An arginine, long and positively charged, stands on a helix of the target, a helix-turn-helix protein from Ruminiclostridium cellobioparum. The binder facing it is a nanobody (VHH) of 126 residues. All structures here are computed rather than measured, as is every verdict on whether a change strengthens, weakens or preserves binding.

Target sequence: MSTKNKLKANINGKQIKIRLIELGMSQVDLARATGASKHYINHIISGYRSGYKYREAIEKVLGIKSE

Starting nanobody: QVQLVESGGGLVQAGGSLRLSCAVSGRPFFAFTFGWFRQAPGKEREFVAGITNLEDTTYVADSAKGRFTISRDNAKNSVYLQMDSLKPEDTALYYCAARLEAGKTGRLPESEVEYWGQGTQVTVSS

Computed backbone of the complex, before any changes:
């Protein structure tokens, strides 16, 4: 996986939702693991927020990459 | 289902070394702050060392500083406790512990532990 296209992030909320289902995790679990609030996670998933503040933590926990 | 499985315990002479392993399954490895606890006969269980989930910040209890090192191997979903310069007072049942948390310091209070391993015995002979 290449890192050369690192973007200041919009995180794909649909991808997050799918990964949570695959991993058996709730949005609350993701919030706890990343330090984000439950509301912030919900807003990222709904597309209301870009998610850039916690992008790296979310990607690491869920095992997804935007690079 | 989250499972923590310890291994690597055994009998060792004072001054020796052991490496404990904790294999983690059931949830993403990076979701957890991990710790090692130990319980010697007749004593309360005590924190030994911890490691955070995102930045690998470590904390080692004063009784083990300079002798024990906690680390993680992300490819193997495993946490390790390297124990060097072992003393008879290190004899105890050693437990892997985990909490789903964005940890900052590596400390893991016992009351906040969500998942425990079965323990692996370390016996240090004089």
């Amino acid at each position: 996986m290449s890192t050369k296209n690192k973007l200041k992030a919009n995180i794909n909320g649909k991808q997050i939702k799918i990964r949570l289902i695959e991993l058996g995790m709730s949005q609350v679990d993701l919030a706890r693991a990343t330090g984000a609030s439950k509301h912030y996670i919900n807003h990222i998933i709904s597309g209301y927020r870009s998610g850039y503040k916690y992008r790296e933590a979310i990607e690491k926990v869920l095992g997804i990459k935007s690079e | 289902q989250v499972q923590l499985v310890e291994s690597g315990g055994g009998l060792v002479q004072a001054g020796g070394s052991l490496r404990l392993s904790c294999a983690v399954s059931g949830r993403p490895f990076f979701a957890f702050t991990f710790g090692w606890f130990r319980q010697a006969p007749g004593k309360e269980r005590e924190f030994v060392a911890g490691i955070t989930n995102l930045e690998d910040t470590t904390y080692v209890a004063d009784s083990a500083k300079g002798r024990f090192t906690i680390s993680r191997d992300n490819a193997k979903n495993s946490v390790y406790l390297q124990m060097d310069s072992l003393k008879p007072e290190d004899t105890a049942l050693y437990y892997c512990a985990a909490r789903l948390e964005a940890g900052k310091t590596g400390r893991l209070p016992e009351s906040e532990v969500e998942y425990w391993g079965q323990g692996t015995q370390v016996t240090v002979s004089s």

Numbering runs sequentially along each chain, without an antibody scheme. The arginine is the target's R32, and the site also takes in helical residues such as L23, D29, A33, T34, A57, K60 and V61, and the loop residues G24 and M25. Substitutions are always in the binder, and each variant is compared with its parent, the best design up to that point.

## Variant 1: T105S

The binder's T105, in CDR3, has no lasting contact with the target. Is T105S bad news for binding?

No, the prediction is neutral, and the parent stays. Serine makes no steady contact either, so the lost methyl group probably has no role at the interface.

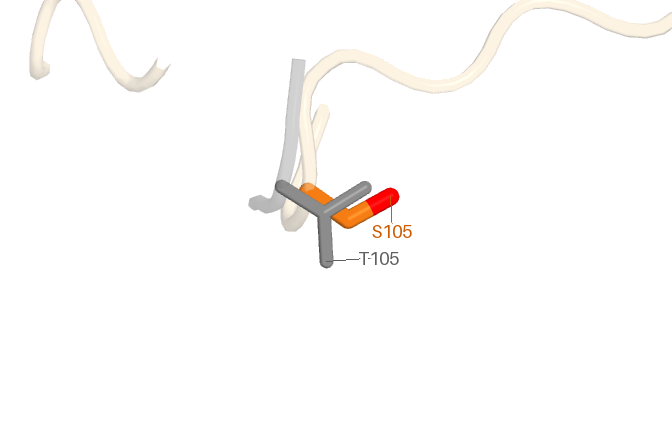
T105S is shown with no target residue near enough to draw; in the close-ups, old side chains are gray, new ones orange and target residues blue. Throughout, dashed lines are the polar contacts of just the one model drawn; a bond that most other predictions lack is treated as absent in the text.

## Variant 2: A31V/A102I

In CDR1, the binder's A31 grazes the target's A33 and V61. In CDR3, A102 rests on the target's T34 and forms a backbone-to-backbone hydrogen bond with R32. Would A31V/A102I bind any differently from the parent?

Yes, it is predicted to bind far more weakly, and is dropped. No reliable pose emerges. Branched side chains may crowd places where alanine fits, but neither substitution can be blamed individually.

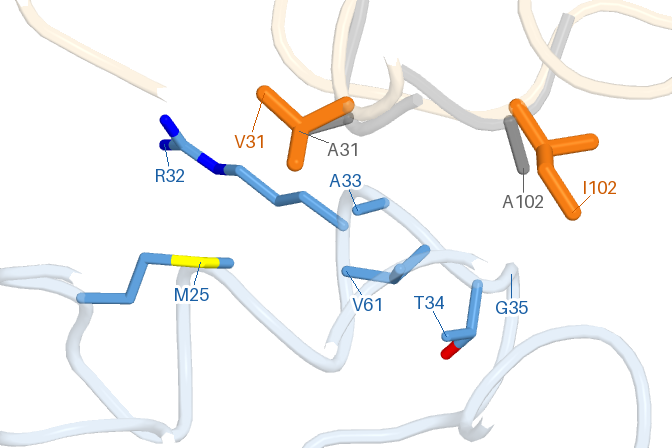
A31V/A102I is shown with the target's M25, R32, A33, T34, G35 and V61.

## Variant 3: R99D

The binder's R99, in CDR3, lies near the target's R32, positive charge beside positive charge. Were the binder to carry R99D, how would it fare?

Likely far worse than the parent, which is retained. The variant has no dependable modelled pose. Charge alone would favor aspartate, so the contacts do not explain the result.

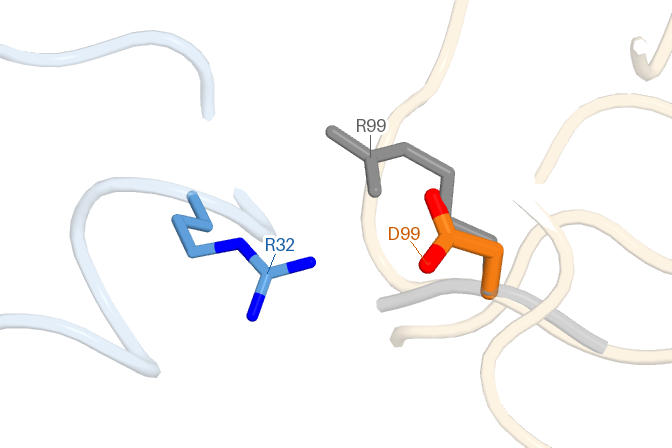
R99D is laid onto the earlier design's pose, beside the target's R32.

## Variant 4: F30A/T33S

In CDR1, the binder's F30 lies against the target's K60 and V61, while T33 has no steady target contact. Is the binder improved by F30A/T33S?

It appears so: predicted binding rises, and this becomes the parent. A30 only brushes K60 and V61, and S33 makes no steady contact. Removing the ring may let the loop settle more comfortably, or serine may help indirectly; the two effects cannot be separated.

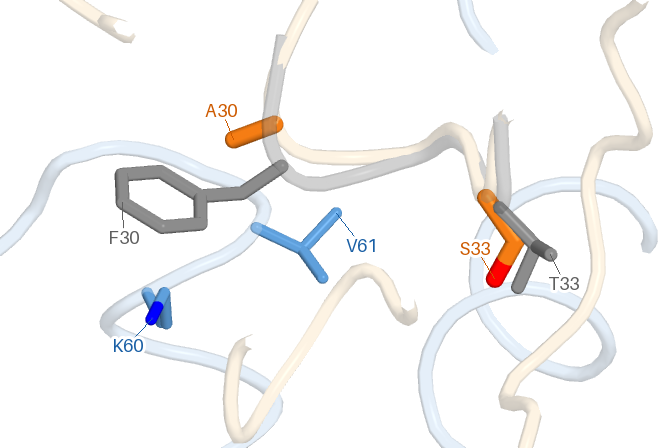
F30A/T33S is shown with the target's K60 and V61.

## Variant 5: G103R

The binder's G103, in CDR3, holds no steady contact with the target. Does G103R spell trouble for binding?

No, it is good news: computed binding improves, and R103 joins the parent. The arginine finds no steady partner on the target, so contacts leave the gain unexplained. Replacing a flexible glycine might help the loop hold its shape.

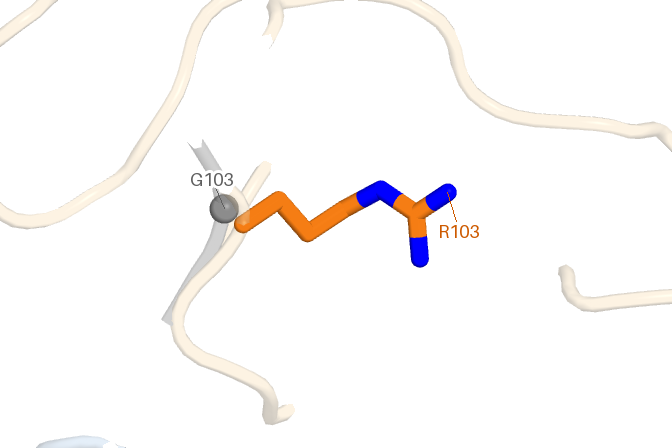
G103R is shown with no target residue close enough to draw.

## Variant 6: E114K

The binder's E114, in CDR3, forms a salt bridge with the target's R32. Would E114K change how the binder holds the target?

Yes, the modelled hold is far weaker, and the parent stands. Lysine sets a like charge beside R32. The binder's L100 loses its backbone hydrogen bond to R32 and its contact with the target's A33, while R99 leaves R32 and E101 comes against it. Turning attraction into repulsion probably unsettles this part of the interface.

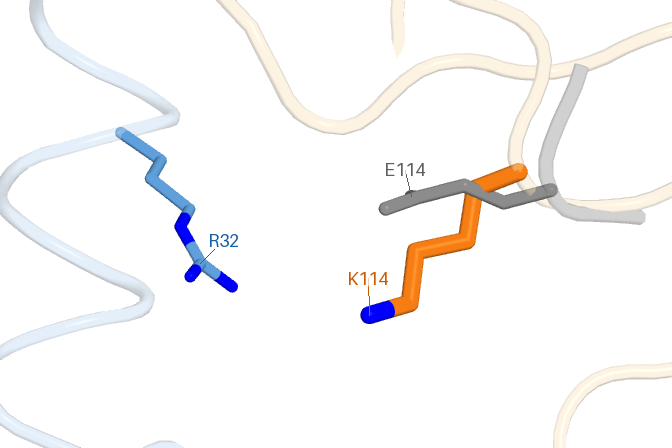
E114K is shown with the target's R32.

## Variant 7: E114G

The parent's E114 still pairs with the target's R32. With E114G, how would the binder compare?

It would likely do far worse, so glutamate stays. Glycine makes no steady contact, and the binder's R99 is no longer near R32. No repulsion is added here, which suggests that the salt bridge itself matters, although glycine could also loosen the loop.

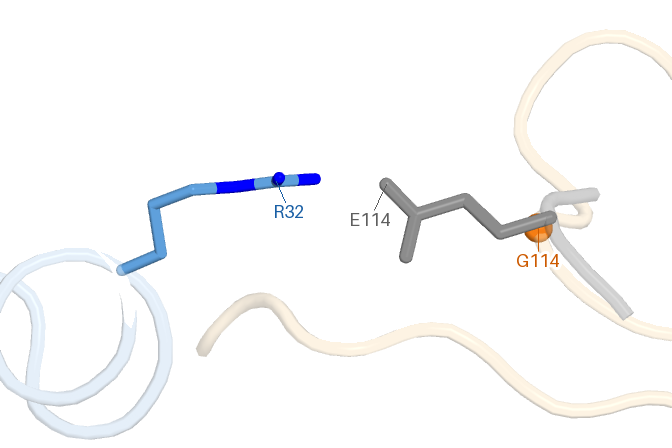
E114G is shown with the target's R32.

## Variant 8: L100R/E114N

The binder's L100, in CDR3, nestles against the target's D29, R32 and A33, and its backbone hydrogen-bonds to R32. E114 supplies the salt bridge to R32. Is L100R/E114N an improvement?

It appears not; predicted binding falls sharply, and the pair is discarded. R100 presses its positive side chain against R32, and N114 has no steady contact. Elsewhere in the binder, E101 gains a salt bridge with R32, R99 moves away, and A30 settles on the target's K60. The new bridge apparently cannot compensate, though the damage cannot be divided between the substitutions.

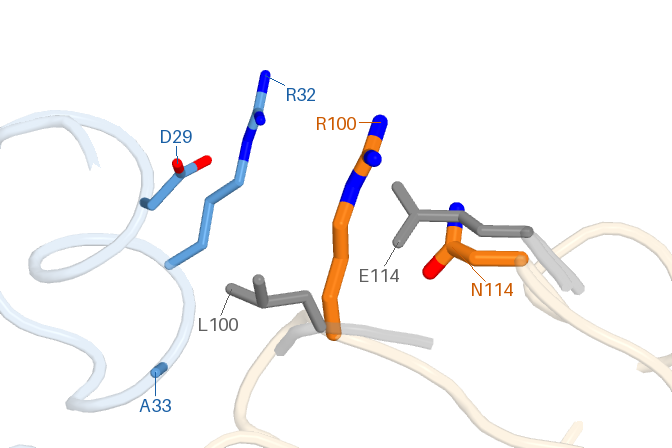
L100R/E114N is shown with the target's D29, R32 and A33.

## Variant 9: N53I

In CDR2, the binder's N53 hydrogen-bonds to the backbone of the target's A33, and also has a backbone hydrogen bond with K60. Is N53I bad news for binding?

Yes, predicted binding suffers badly, and the parent is kept. No trustworthy pose is found. Isoleucine's side chain cannot form hydrogen bonds, so it probably leaves the A33 backbone without its partner while adding awkward bulk.

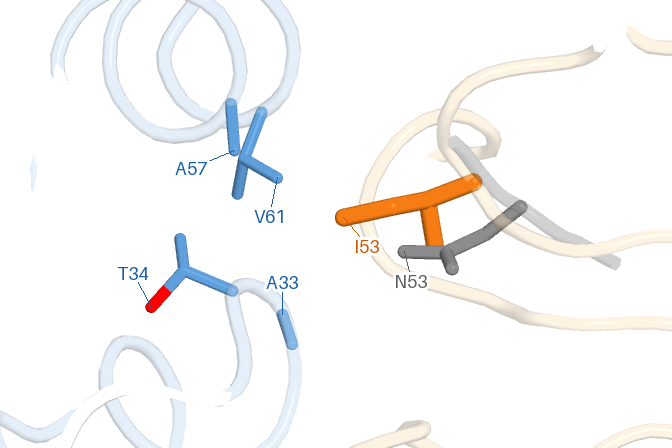
N53I is shown with the target's A33, T34, A57 and V61.

## Variant 10: R99D

The parent now carries F30A/T33S/G103R, and its R99 still sits near the target's R32. Would R99D bind any differently from this parent?

Yes, far more weakly by prediction, so R99 remains. This time there is a pose, in which both D99 and the binder's E101 form salt bridges with R32. Those attractive contacts do not account for the loss. Since aspartate fares poorly in both backgrounds, R99 may support the binder's own loop structure.

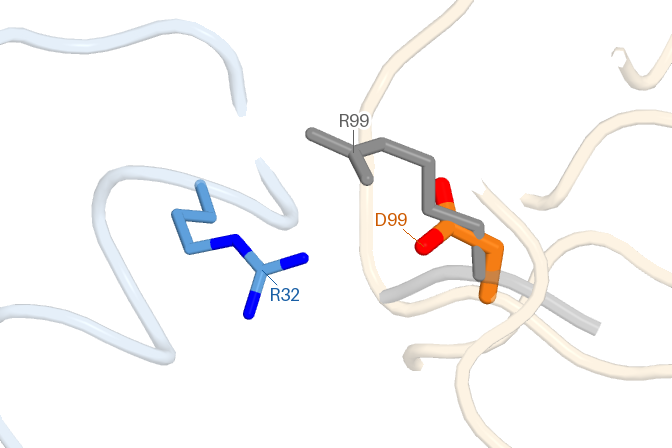
R99D is shown with the target's R32.

## Variant 11: E114D

The binder's E114 reaches the target's R32 through their salt bridge. Were it shortened by E114D, how would the binder fare?

Likely worse than the parent, which stays, though the drop is smaller than with lysine or glycine. D114 keeps the bridge, and the binder's A30 gains contact with the target's K60. Negative charge seems to do much of the work here, with glutamate's extra reach probably giving better geometry.

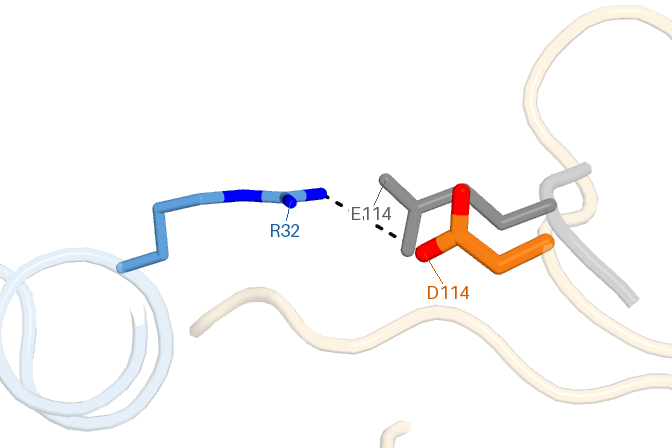
E114D is shown with the target's R32.

## Variant 12: N53I/E101D

The binder's N53 hydrogen-bonds with the target's A33 and K60, while E101, in CDR3, only skims R32 and A33. Does N53I/E101D improve the binder?

It appears not; computed binding is far worse, and the parent is unchanged. No reliable pose forms. N53I alone has the same effect, so this variant says little about E101D beyond its offering no rescue.

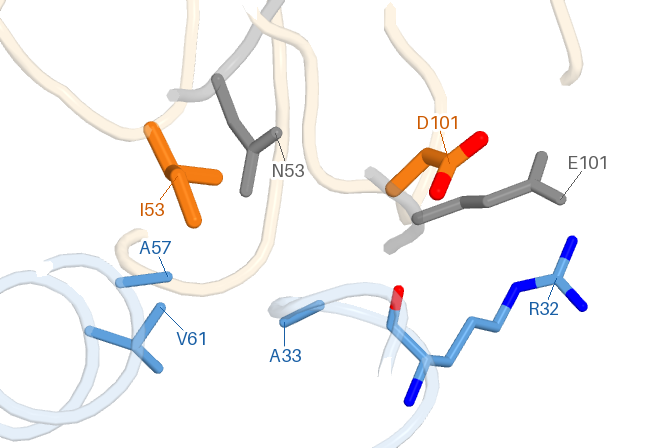
N53I/E101D is shown with the target's R32, A33, A57 and V61.

## Variant 13: L100Y

The binder's L100 fits against the target's D29, R32 and A33, with a backbone hydrogen bond to R32. Is L100Y a setback for binding?

Yes, a large one in the prediction, and leucine is retained. Tyrosine keeps the hydrogen bond but lies against the target's M25 and D29, giving up the packing on R32 and A33. The ring seems too large for the space leucine fills.

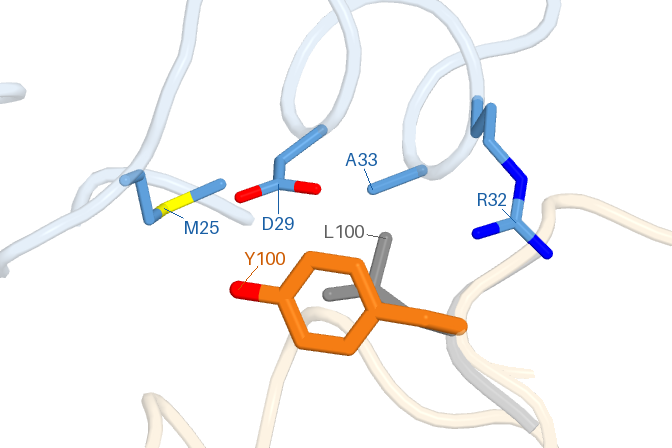
L100Y is shown with the target's M25, D29, R32 and A33.

## Variant 14: V113A

The binder's V113, next to E114 in CDR3, has no persistent target contact. Would V113A make any difference to binding?

No, essentially none is predicted, and the parent carries on. Alanine makes no steady contact either, suggesting that the interface does not depend on valine's bulk here.

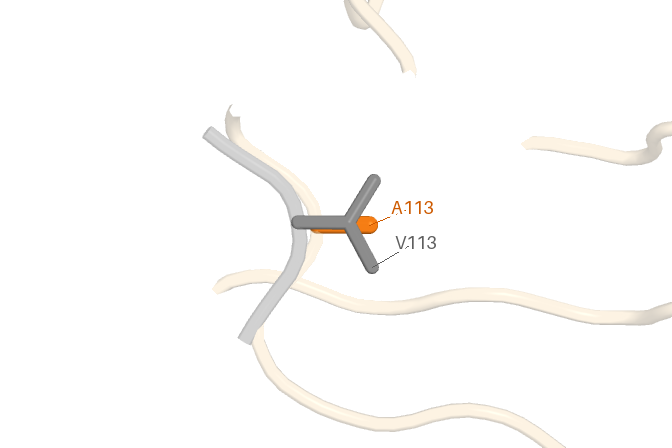
V113A is shown with no target residue near enough to draw.

## Variant 15: L100I

The parent's L100 touches the target's D29, R32 and A33. How would the binder fare with its isomer, through L100I?

Likely worse than the parent, though less severely than with tyrosine, and it is set aside. Isoleucine keeps the backbone hydrogen bond and the packing on R32 and A33 but loses D29, while the binder's A30 gains contact with the target's K60. Branching closer to the backbone probably fits this surface less well.

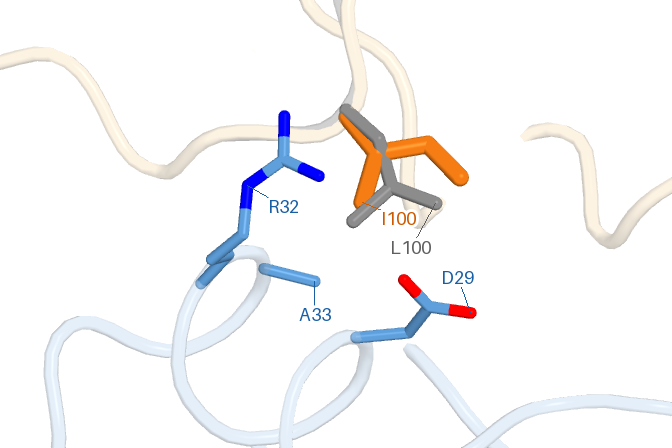
L100I is shown with the target's D29, R32 and A33.

## Variant 16: P28A

In CDR1, the binder's P28 rests on the target's L23 and M25. Is the binder improved by P28A?

It appears so: modelled binding strengthens, and this becomes the parent. A28 keeps the M25 contact, and the binder's A31 now meets M25 too. The binder's R27 gives up a salt bridge with the target's D29 and leans on L23. Freed from proline's ring, the loop may lie better across this hydrophobic patch.

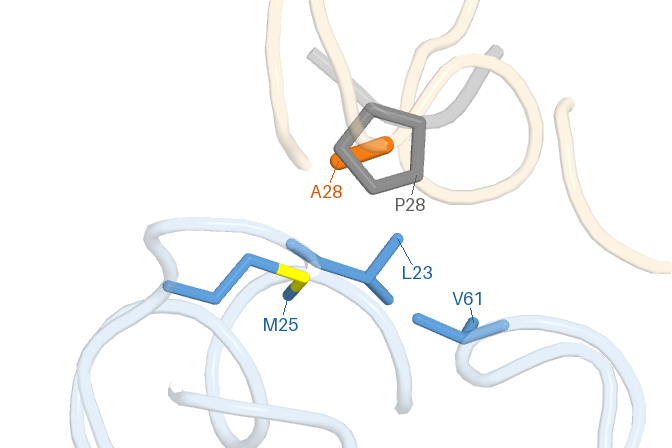
P28A is shown with the target's L23, M25 and V61.

## Variant 17: R27H/L100F

The binder's R27, in CDR1, lies on the target's L23, and L100 sits against D29, R32 and A33. Is R27H/L100F bad news for binding?

Yes, predicted binding drops steeply, and the parent is kept. H27 still touches L23. F100 keeps the backbone hydrogen bond to R32 but packs against the target's M25 and D29, just as tyrosine does. That resemblance points toward the ring, although neither substitution is tested alone.

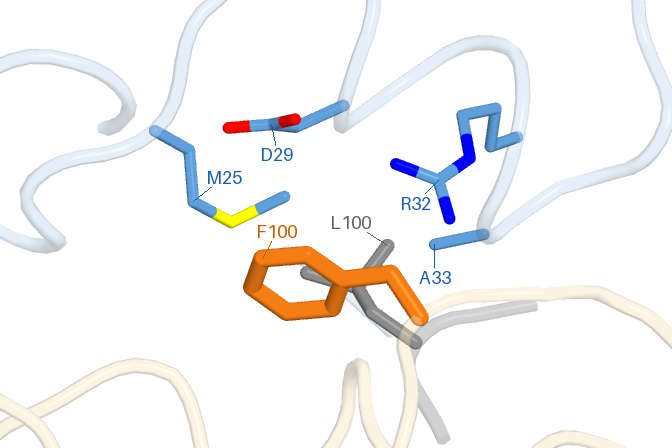
L100F is shown with the target's M25, D29, R32 and A33.

## The resulting design

The best design overall carries P28A/F30A/T33S/G103R. It is predicted to bind far better than the starting nanobody, and its modelled interface is moderately confident.

Final sequence: QVQLVESGGGLVQAGGSLRLSCAVSGRAFAAFSFGWFRQAPGKEREFVAGITNLEDTTYVADSAKGRFTISRDNAKNSVYLQMDSLKPEDTALYYCAARLEARKTGRLPESEVEYWGQGTQVTVSS

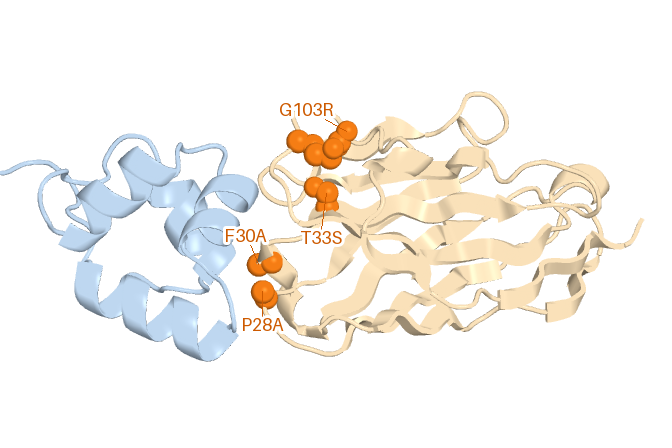
The whole final complex shows the target in pale blue and the binder in pale orange, with side chains that differ from the start as orange spheres.

## What this target wants

The predictions favor a CDR3 fitted closely around the target's R32. The binder's position 114 needs a negative charge, with glutamate preferred to aspartate. Position 100 is best as leucine, which packs against the target's D29, R32 and A33 while its backbone bonds to R32. The binder's A102 adds backbone bonding to R32 and contact with T34. R99 is favored over aspartate despite its charge, and arginine over glycine at 103, for reasons the contacts do not reveal.

In CDR2, the predictions favor the polar N53, bonded to the backbone of the target's A33. Nearby, the binder's L54 rests on the target's T34 and A57 and has a backbone hydrogen bond to K60, with which the binder's D56 forms a salt bridge; neither position is varied.

In CDR1, small side chains appear to suit the target's hydrophobic surface. The binder's A28 and A31 meet the target's M25, A30 (introduced together with S33) meets V61, and R27 covers L23. Trimming the binder's positions 105 and 113 makes little predicted difference.

The computed results argue against lysine or glycine at binder position 114, aromatic rings or isoleucine at 100, isoleucine at 53, aspartate at 99, and enlarging 31 and 102 together. Extra salt bridges to the target's R32 do not guarantee better predicted binding; the fit around it seems to matter as much as the charge.